# Refining a helical minibinder against a DUF4296 protein

The target is a DUF4296 domain-containing protein from Chryseobacterium.

Target sequence: MRNKYFYGFLITFSCIGCNAQISDKVKKLAQPLDNISYAESPNIGAGGEASKIYNQFKKVAKIASNDELYYYAMSGSNALRVYAGQELFKRNDKRFIEVYSFYSDNPLIMKYTLGCVGENKNISEFLKDEVYSAQDYISLRDQLLKNKDKQDEISKLQLSQIKDHGYGKLTEENVNSIKKQLEKIDNEKSK

Starting binder, 64 residues: MRSRIFFFFKLRRKLLELFLEFLKEIAEEFGGGDSSSFKDFISAAIEYLLYLFDVIFRLLRRKR

Computed backbone of the complex, before any changes:
């Protein structure tokens, strides 16, 4: 006996389940960002004040799964796309490479303010900027920890700043591998 | 350009060290270097400099 309707029924349910992958809690926390077309560094301005939209995304990231982050990275507002893409990188999730490649092929220019300086670039460029910054900070973190933490106040504050950037799940090896994959994608596109 | 970034991080560390030593010398001269209020002030000053250096460093990266 063959039951093609049974197999088709299961496939249909799987497709529907994939489409409904964002929990109500995450949607509620992300809702203030749904109409935000720009991004900000964690601190902005001459006084280094906290970014409200970055902090709102931090709340989202605190409870969001990697699947939910991938959804937002591919289909959210500009703010959600870039922040969720960055968070996938910070979690060392392999789909970060897919997100980078997607925006390399399908550019989406947005404003991203770093400190007091706003810049308009493709989302993929902002994602790459985060990888390179992380590489340098992770190298500094490893140096600080290797030297017995050097036990001074500057080292403690530097380590705290690096922790606040969110690179705790990343190693120099992970980031170097990611960097090489991004550069390979870039070289293929320049041909 | 990578070597300029390494130099920048080494220079940043040295400047932070010199700034901290300067503040400690001032505190010793005025007799307040170990007070809780002064340690908080020094920490806030260092944190602000780290913010400025983070912005500068990331801006140097974006010009690539």

All structures and binding effects described here are computed predictions, not experimental results.

The site combines target helices, strands and loops. Binder helix 1 runs past target Asp136, Tyr137 and Leu140 to Asp152 and Ile154. Binder helix 2 reaches from target Leu157, past a glycine-rich loop (Asn43 to Gly48) and Leu114, to an acidic region that includes target Glu119, Asp129 and Glu130. Each round modifies the best design so far, initially the starting binder.

## Round 1: Ile46Leu and Asp54His

Together, Ile46Leu and Asp54His on helix 2 underperform the starting design in silico. Originally, Ile46 rests against target Leu157, and Asp54 hydrogen-bonds to target Tyr137. The model cannot place the variant reliably, so its contacts are unknown, and neither substitution can be blamed alone. Both are dropped.

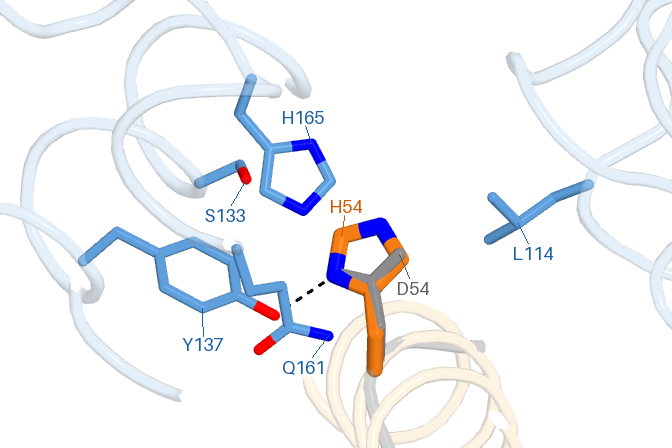
Asp54His near target Tyr137 and His165, with the old side chain gray, the new one orange and target residues blue. Throughout, dashed lines are the polar contacts of just the one model drawn; the text goes by what most predictions agree on, which may be fewer bonds.

## Round 2: Arg13Tyr

Arg13Tyr on helix 1 is predicted to diminish binding and is discarded. Arginine forms a salt bridge with target Asp152, touches Ile154, and hydrogen-bonds to Ser155 and Gln158. The variant has no dependable bound structure, but a rigid, neutral ring probably cannot reproduce that network.

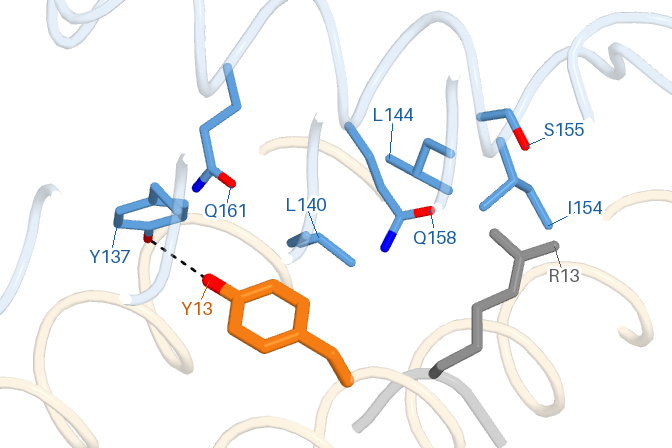
Arg13Tyr beside target Ile154, Ser155 and Gln158.

## Round 3: Ala45Thr

Ala45Thr on helix 2 outperforms the start in silico, giving a new best design so far. Neither side chain touches the target consistently, although binder Arg61 gains contact with target Asp136 farther along the helix. The contacts offer no clear explanation for the improvement.

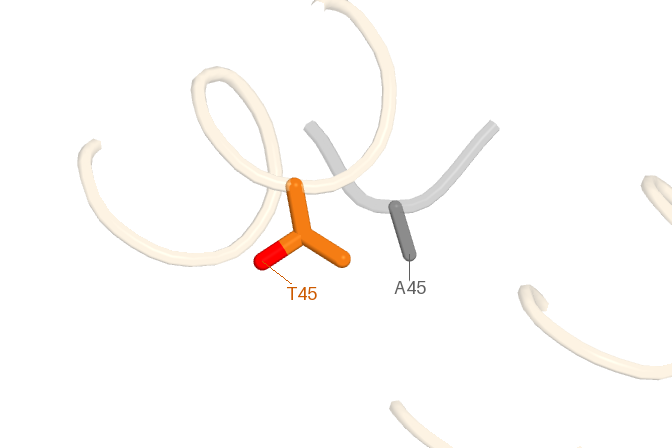
Ala45Thr, with no target residue close enough to draw.

## Round 4: Tyr51Phe

With Tyr51Phe on helix 2, the design is predicted to bind more weakly, so tyrosine stays. The ring still meets target Asn43, Gly48 and Gly115, but contact with Ile44 and a hydrogen bond to the Gly45 backbone disappear. The hydroxyl probably anchors the ring to this loop, whose glycines leave the backbone accessible.

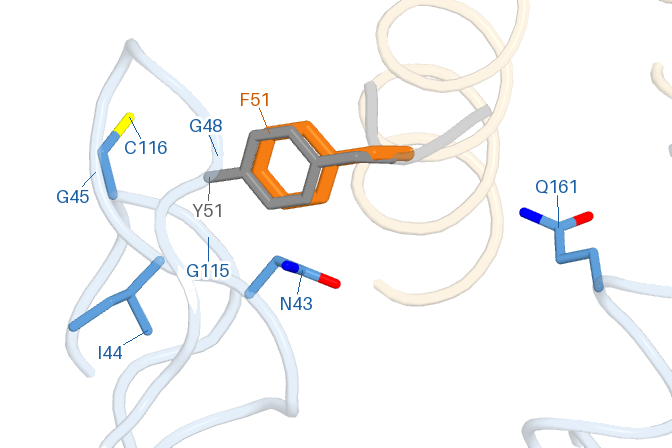
Tyr51Phe among target Asn43, Ile44, Gly45, Gly48 and Gly115.

## Round 5: Tyr48Phe

Tyr48Phe on helix 2 leaves predicted binding about the same and is not adopted. Phenylalanine still lies against target Ala46 and Gly47 but gives up a hydrogen bond to the Ala46 backbone. This hydroxyl seems less valuable than that of binder Tyr51, although both reach the same loop.

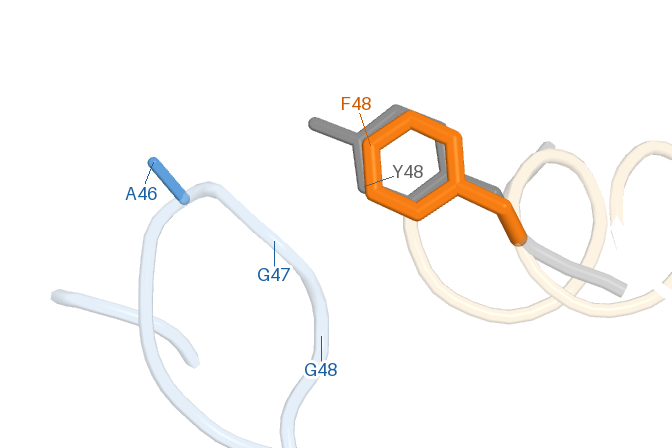
Tyr48Phe beside target Ala46, Gly47 and Gly48.

## Round 6: Asp54Gly

The predicted effect of Asp54Gly is strongly negative, and aspartate remains. Its carboxylate hydrogen-bonds to target Tyr137 and His165 in the best design so far. Glycine has no side chain to do this and also tends to destabilize helices. Either could contribute, though the variant's placement is too uncertain to inspect.

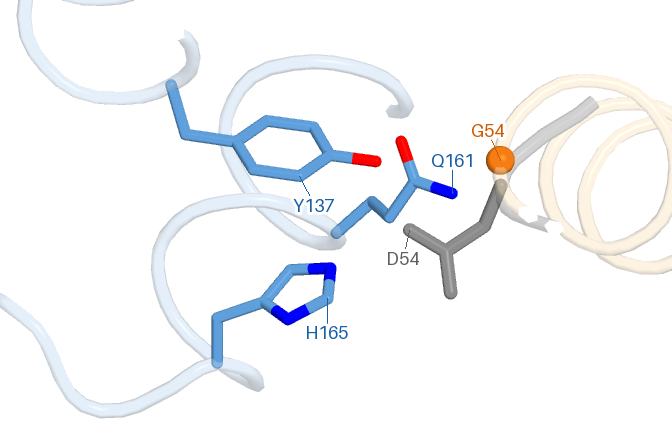
Asp54Gly near target Tyr137, Gln161 and His165.

## Round 7: Arg2Leu

Arg2Leu, at the start of helix 1, makes the design less likely to bind, by the model, and is rejected. Arginine forms a salt bridge with target Asp136, whereas leucine finds no lasting partner. Contacts gained elsewhere apparently fail to compensate, suggesting that this edge suits a long, positively charged side chain.

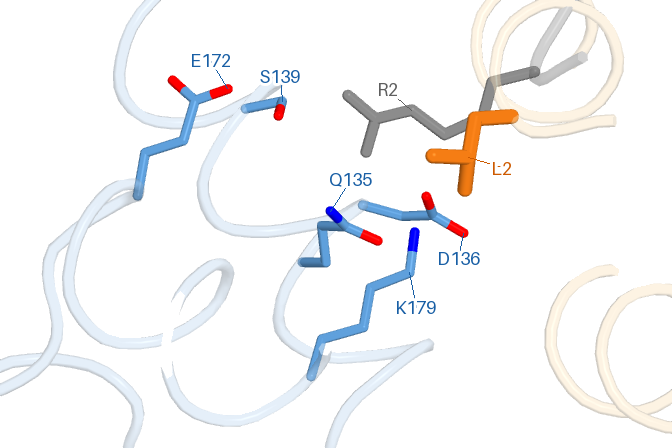
Arg2Leu near target Gln135, Asp136 and Ser139.

## Round 8: Phe57His

Phe57His on helix 2 is predicted to boost binding and joins Thr45 in the best design so far. Histidine preserves the ring's contacts with target Ser133, Asp136 and Tyr137 while adding a hydrogen bond to Asp136. A polar ring plausibly suits these polar neighbors better than a purely hydrophobic one.

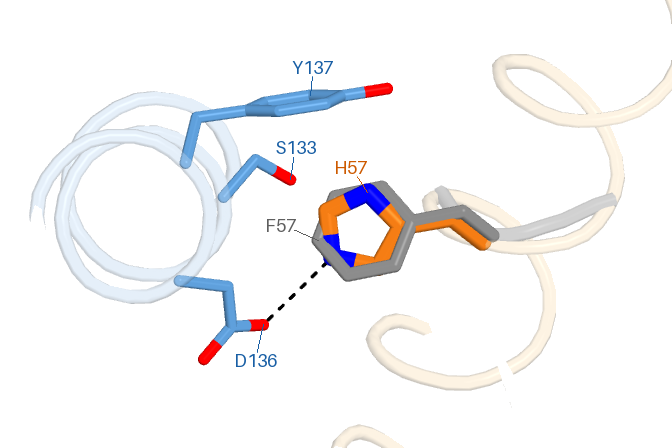
Phe57His beside target Ser133, Asp136 and Tyr137.

## Round 9: Arg62Phe

Arg62Phe, near the end of helix 2, underperforms in silico and is dropped. Arginine touches target Leu114 and forms a salt bridge with Glu119, despite lying near the positive Lys121. Phenylalanine touches target Leu114 and Asp129 but cannot pair with either acid. Losing the salt bridge appears to outweigh any relief from repulsion.

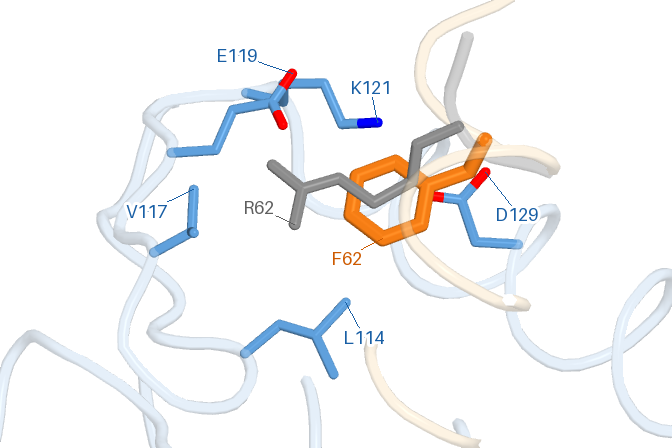
Arg62Phe among target Leu114, Glu119, Lys121 and Asp129.

## Round 10: Asp54Glu and Arg62Ile

Combining Asp54Glu with Arg62Ile has a negative predicted effect, so neither is kept. The longer Glu54 retains the hydrogen bond to target Tyr137 but loses the one to His165. Ile62 touches target Glu119 without a salt bridge. Either loss could matter, and this round cannot separate them.

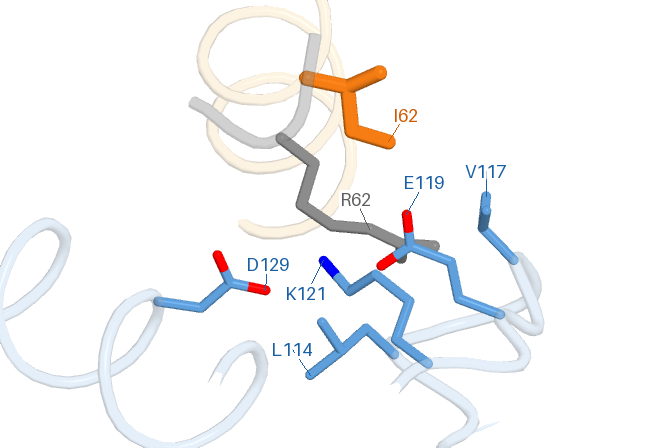
Arg62Ile near target Leu114, Val117 and Glu119.

## Round 11: Phe9Leu

Predicted binding changes little with Phe9Leu on helix 1, and phenylalanine stays. The smaller leucine keeps contact with target Asp136 but no longer reaches Tyr137 or Leu140. Those ring contacts seem dispensable here.

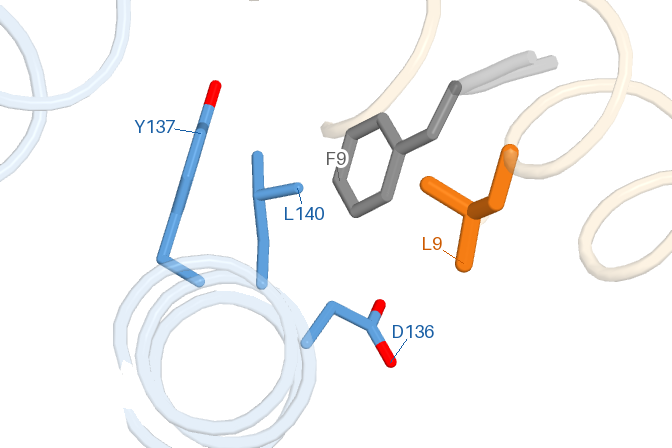
Phe9Leu beside target Asp136, Tyr137 and Leu140.

## Round 12: Val55Thr and Arg58Lys

Val55Thr and Arg58Lys on helix 2 roughly match the best design so far in silico and are not retained. Thr55 only grazes target Leu114 and Gly115, where valine sits closely. Lys58 still meets target Leu114 and Ser133 but lacks arginine's salt bridge to Glu130 and hydrogen bond to Tyr167. The contacts do not explain why these losses are tolerated.

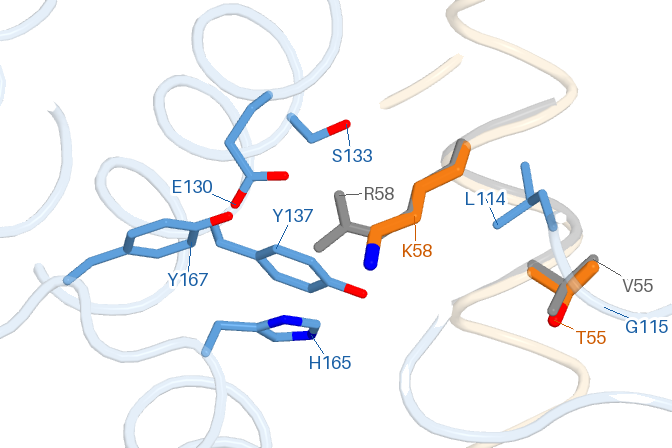
Val55Thr and Arg58Lys near target Leu114, Gly115, Glu130 and Tyr167.

## Round 13: Glu17Leu

The predicted effect of Glu17Leu on helix 1 is about neutral, so glutamate remains. Leucine removes a negative charge near target Asp152 and settles against Ile154. Meanwhile, binder Arg13 loses its contact with target Ile154 and its hydrogen bond to Gln158, which may cancel the benefit.

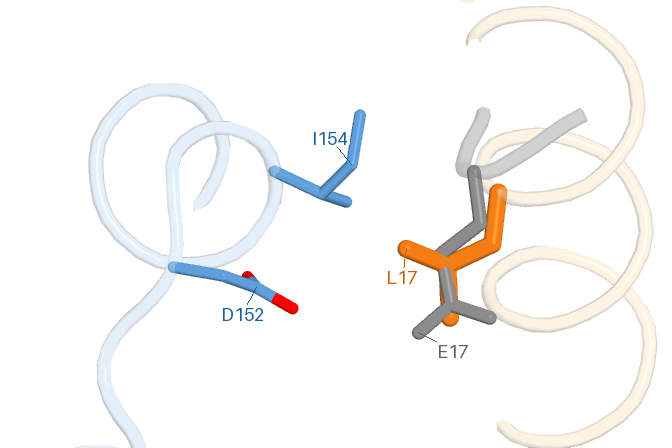
Glu17Leu beside target Asp152 and Ile154.

## Round 14: Arg61Lys

Arg61Lys on helix 2 is predicted to diminish binding and is set aside. Lysine keeps both the contact with target Tyr132 and the salt bridge to Asp136, so local contacts do not explain the decline. Binder Ile5 and Phe9 lose target contacts, however, hinting that helix 1 shifts.

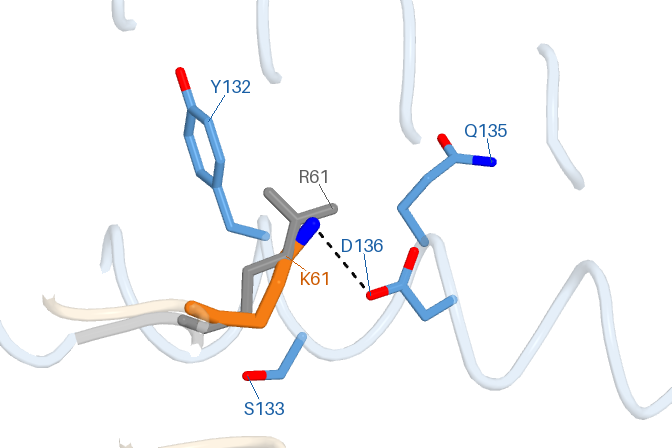
Arg61Lys beside target Tyr132 and Asp136.

## Round 15: Phe9Tyr and Arg13Gln

A design carrying Phe9Tyr and Arg13Gln is less likely to bind, by the model, and is discarded. Tyr9 keeps contact with target Asp136 and Leu140 but loses Tyr137. Gln13 preserves only the hydrogen bond to target Gln158 from arginine's network. A cost at position 13 would agree with round 2, but Tyr9 may contribute.

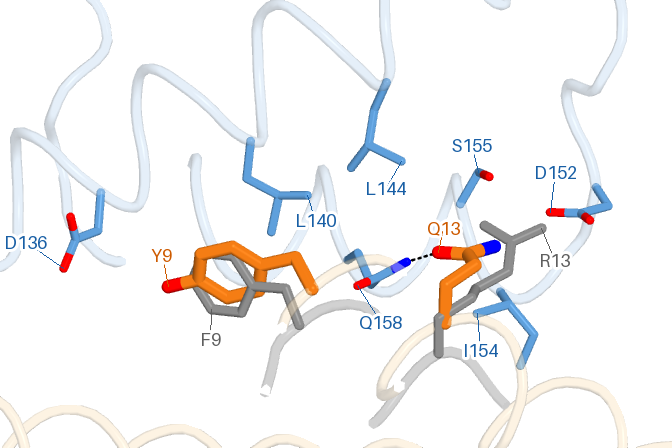
Phe9Tyr and Arg13Gln near target Asp136, Leu140, Asp152 and Gln158.

## Round 16: Leu50Met

With Leu50Met on helix 2, the binder is predicted to bind more tightly and becomes the best design so far. Methionine keeps the contacts with target Leu157 and Gln161, including a backbone hydrogen bond, and also reaches Gln158. Its flexible, unbranched chain may fit this surface better. Elsewhere, binder His57 gains a hydrogen bond to target Tyr137.

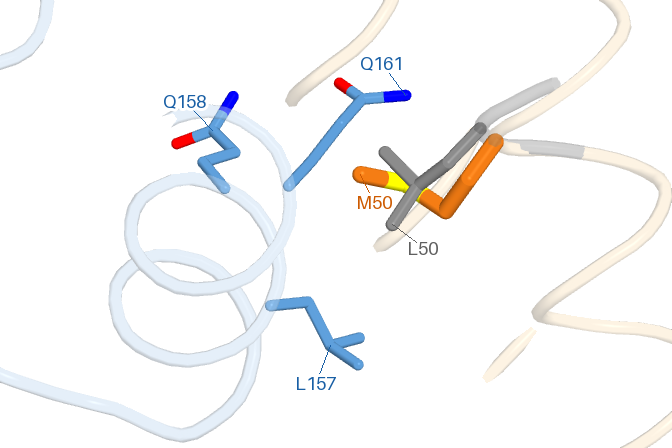
Leu50Met beside target Leu157, Gln158 and Gln161.

## Round 17: Arg12Ser and Ile42Arg

Arg12Ser on helix 1 and Ile42Arg on helix 2 have a positive predicted effect together, and both are kept. Ser12 gives up arginine's hydrogen bond to target Gln161. Position 42, previously without a stable partner, forms a salt bridge with target Glu153, replacing one from binder Lys24. The new pairing may be better placed, but neither substitution is tested alone.

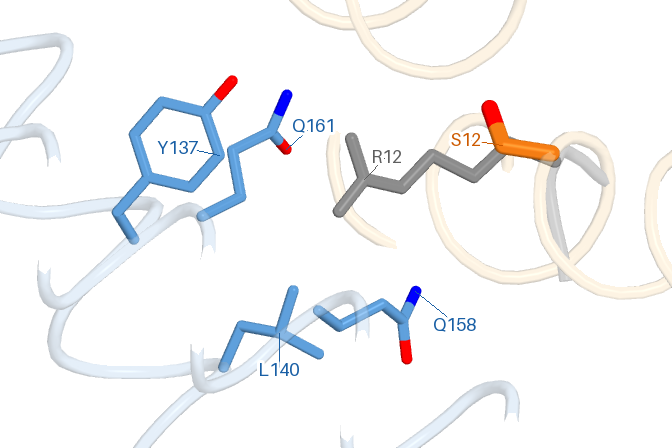
Arg12Ser near target Tyr137, Leu140, Gln158 and Gln161.

## The resulting design

The overall best carries Arg12Ser, Ile42Arg, Ala45Thr, Leu50Met and Phe57His, and it outperforms the start in silico by a large margin.

Final sequence: MRSRIFFFFKLSRKLLELFLEFLKEIAEEFGGGDSSSFKDFRSATIEYLMYLFDVIHRLLRRKR

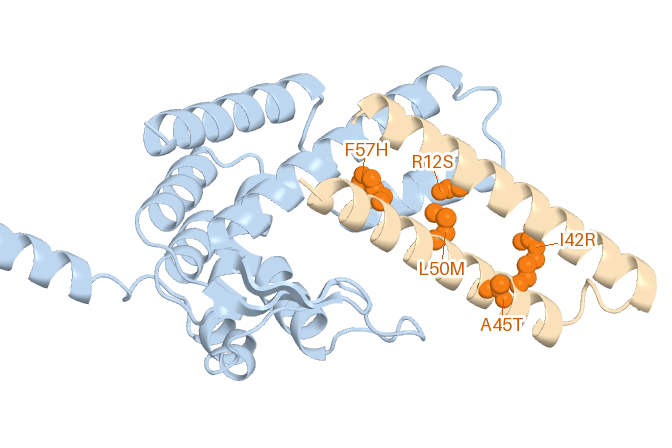
The final complex, with the target pale blue, the binder pale orange and side chains that differ from the start as orange spheres.

## What this target wants from a binder

The predictions favor well-placed polar groups along binder helix 2. Asp54 offers a short carboxylate to target Tyr137 and His165, Tyr51 a hydroxyl to the target's Gly45 backbone, and His57 a polar ring to target Asp136 and Tyr137. A flexible hydrophobic Met50 suits target Leu157, Gln158 and Gln161. Binder Thr45 is favored for reasons that remain unclear.

Around this center, the predictions favor arginine at binder positions 2, 13, 61 and 62, near the target's acidic and polar groups. At position 61, even lysine falls short. Binder Arg42, facing target Glu153, is supported only together with Ser12.

The model disfavors glycine at binder position 54 most strongly, and also disfavors removing the Tyr51 hydroxyl or trading arginines 2, 13 and 62 for the uncharged residues tried. It tolerates Phe9Leu, Glu17Leu, Tyr48Phe and the Val55Thr and Arg58Lys pair, so not every modelled contact needs preserving.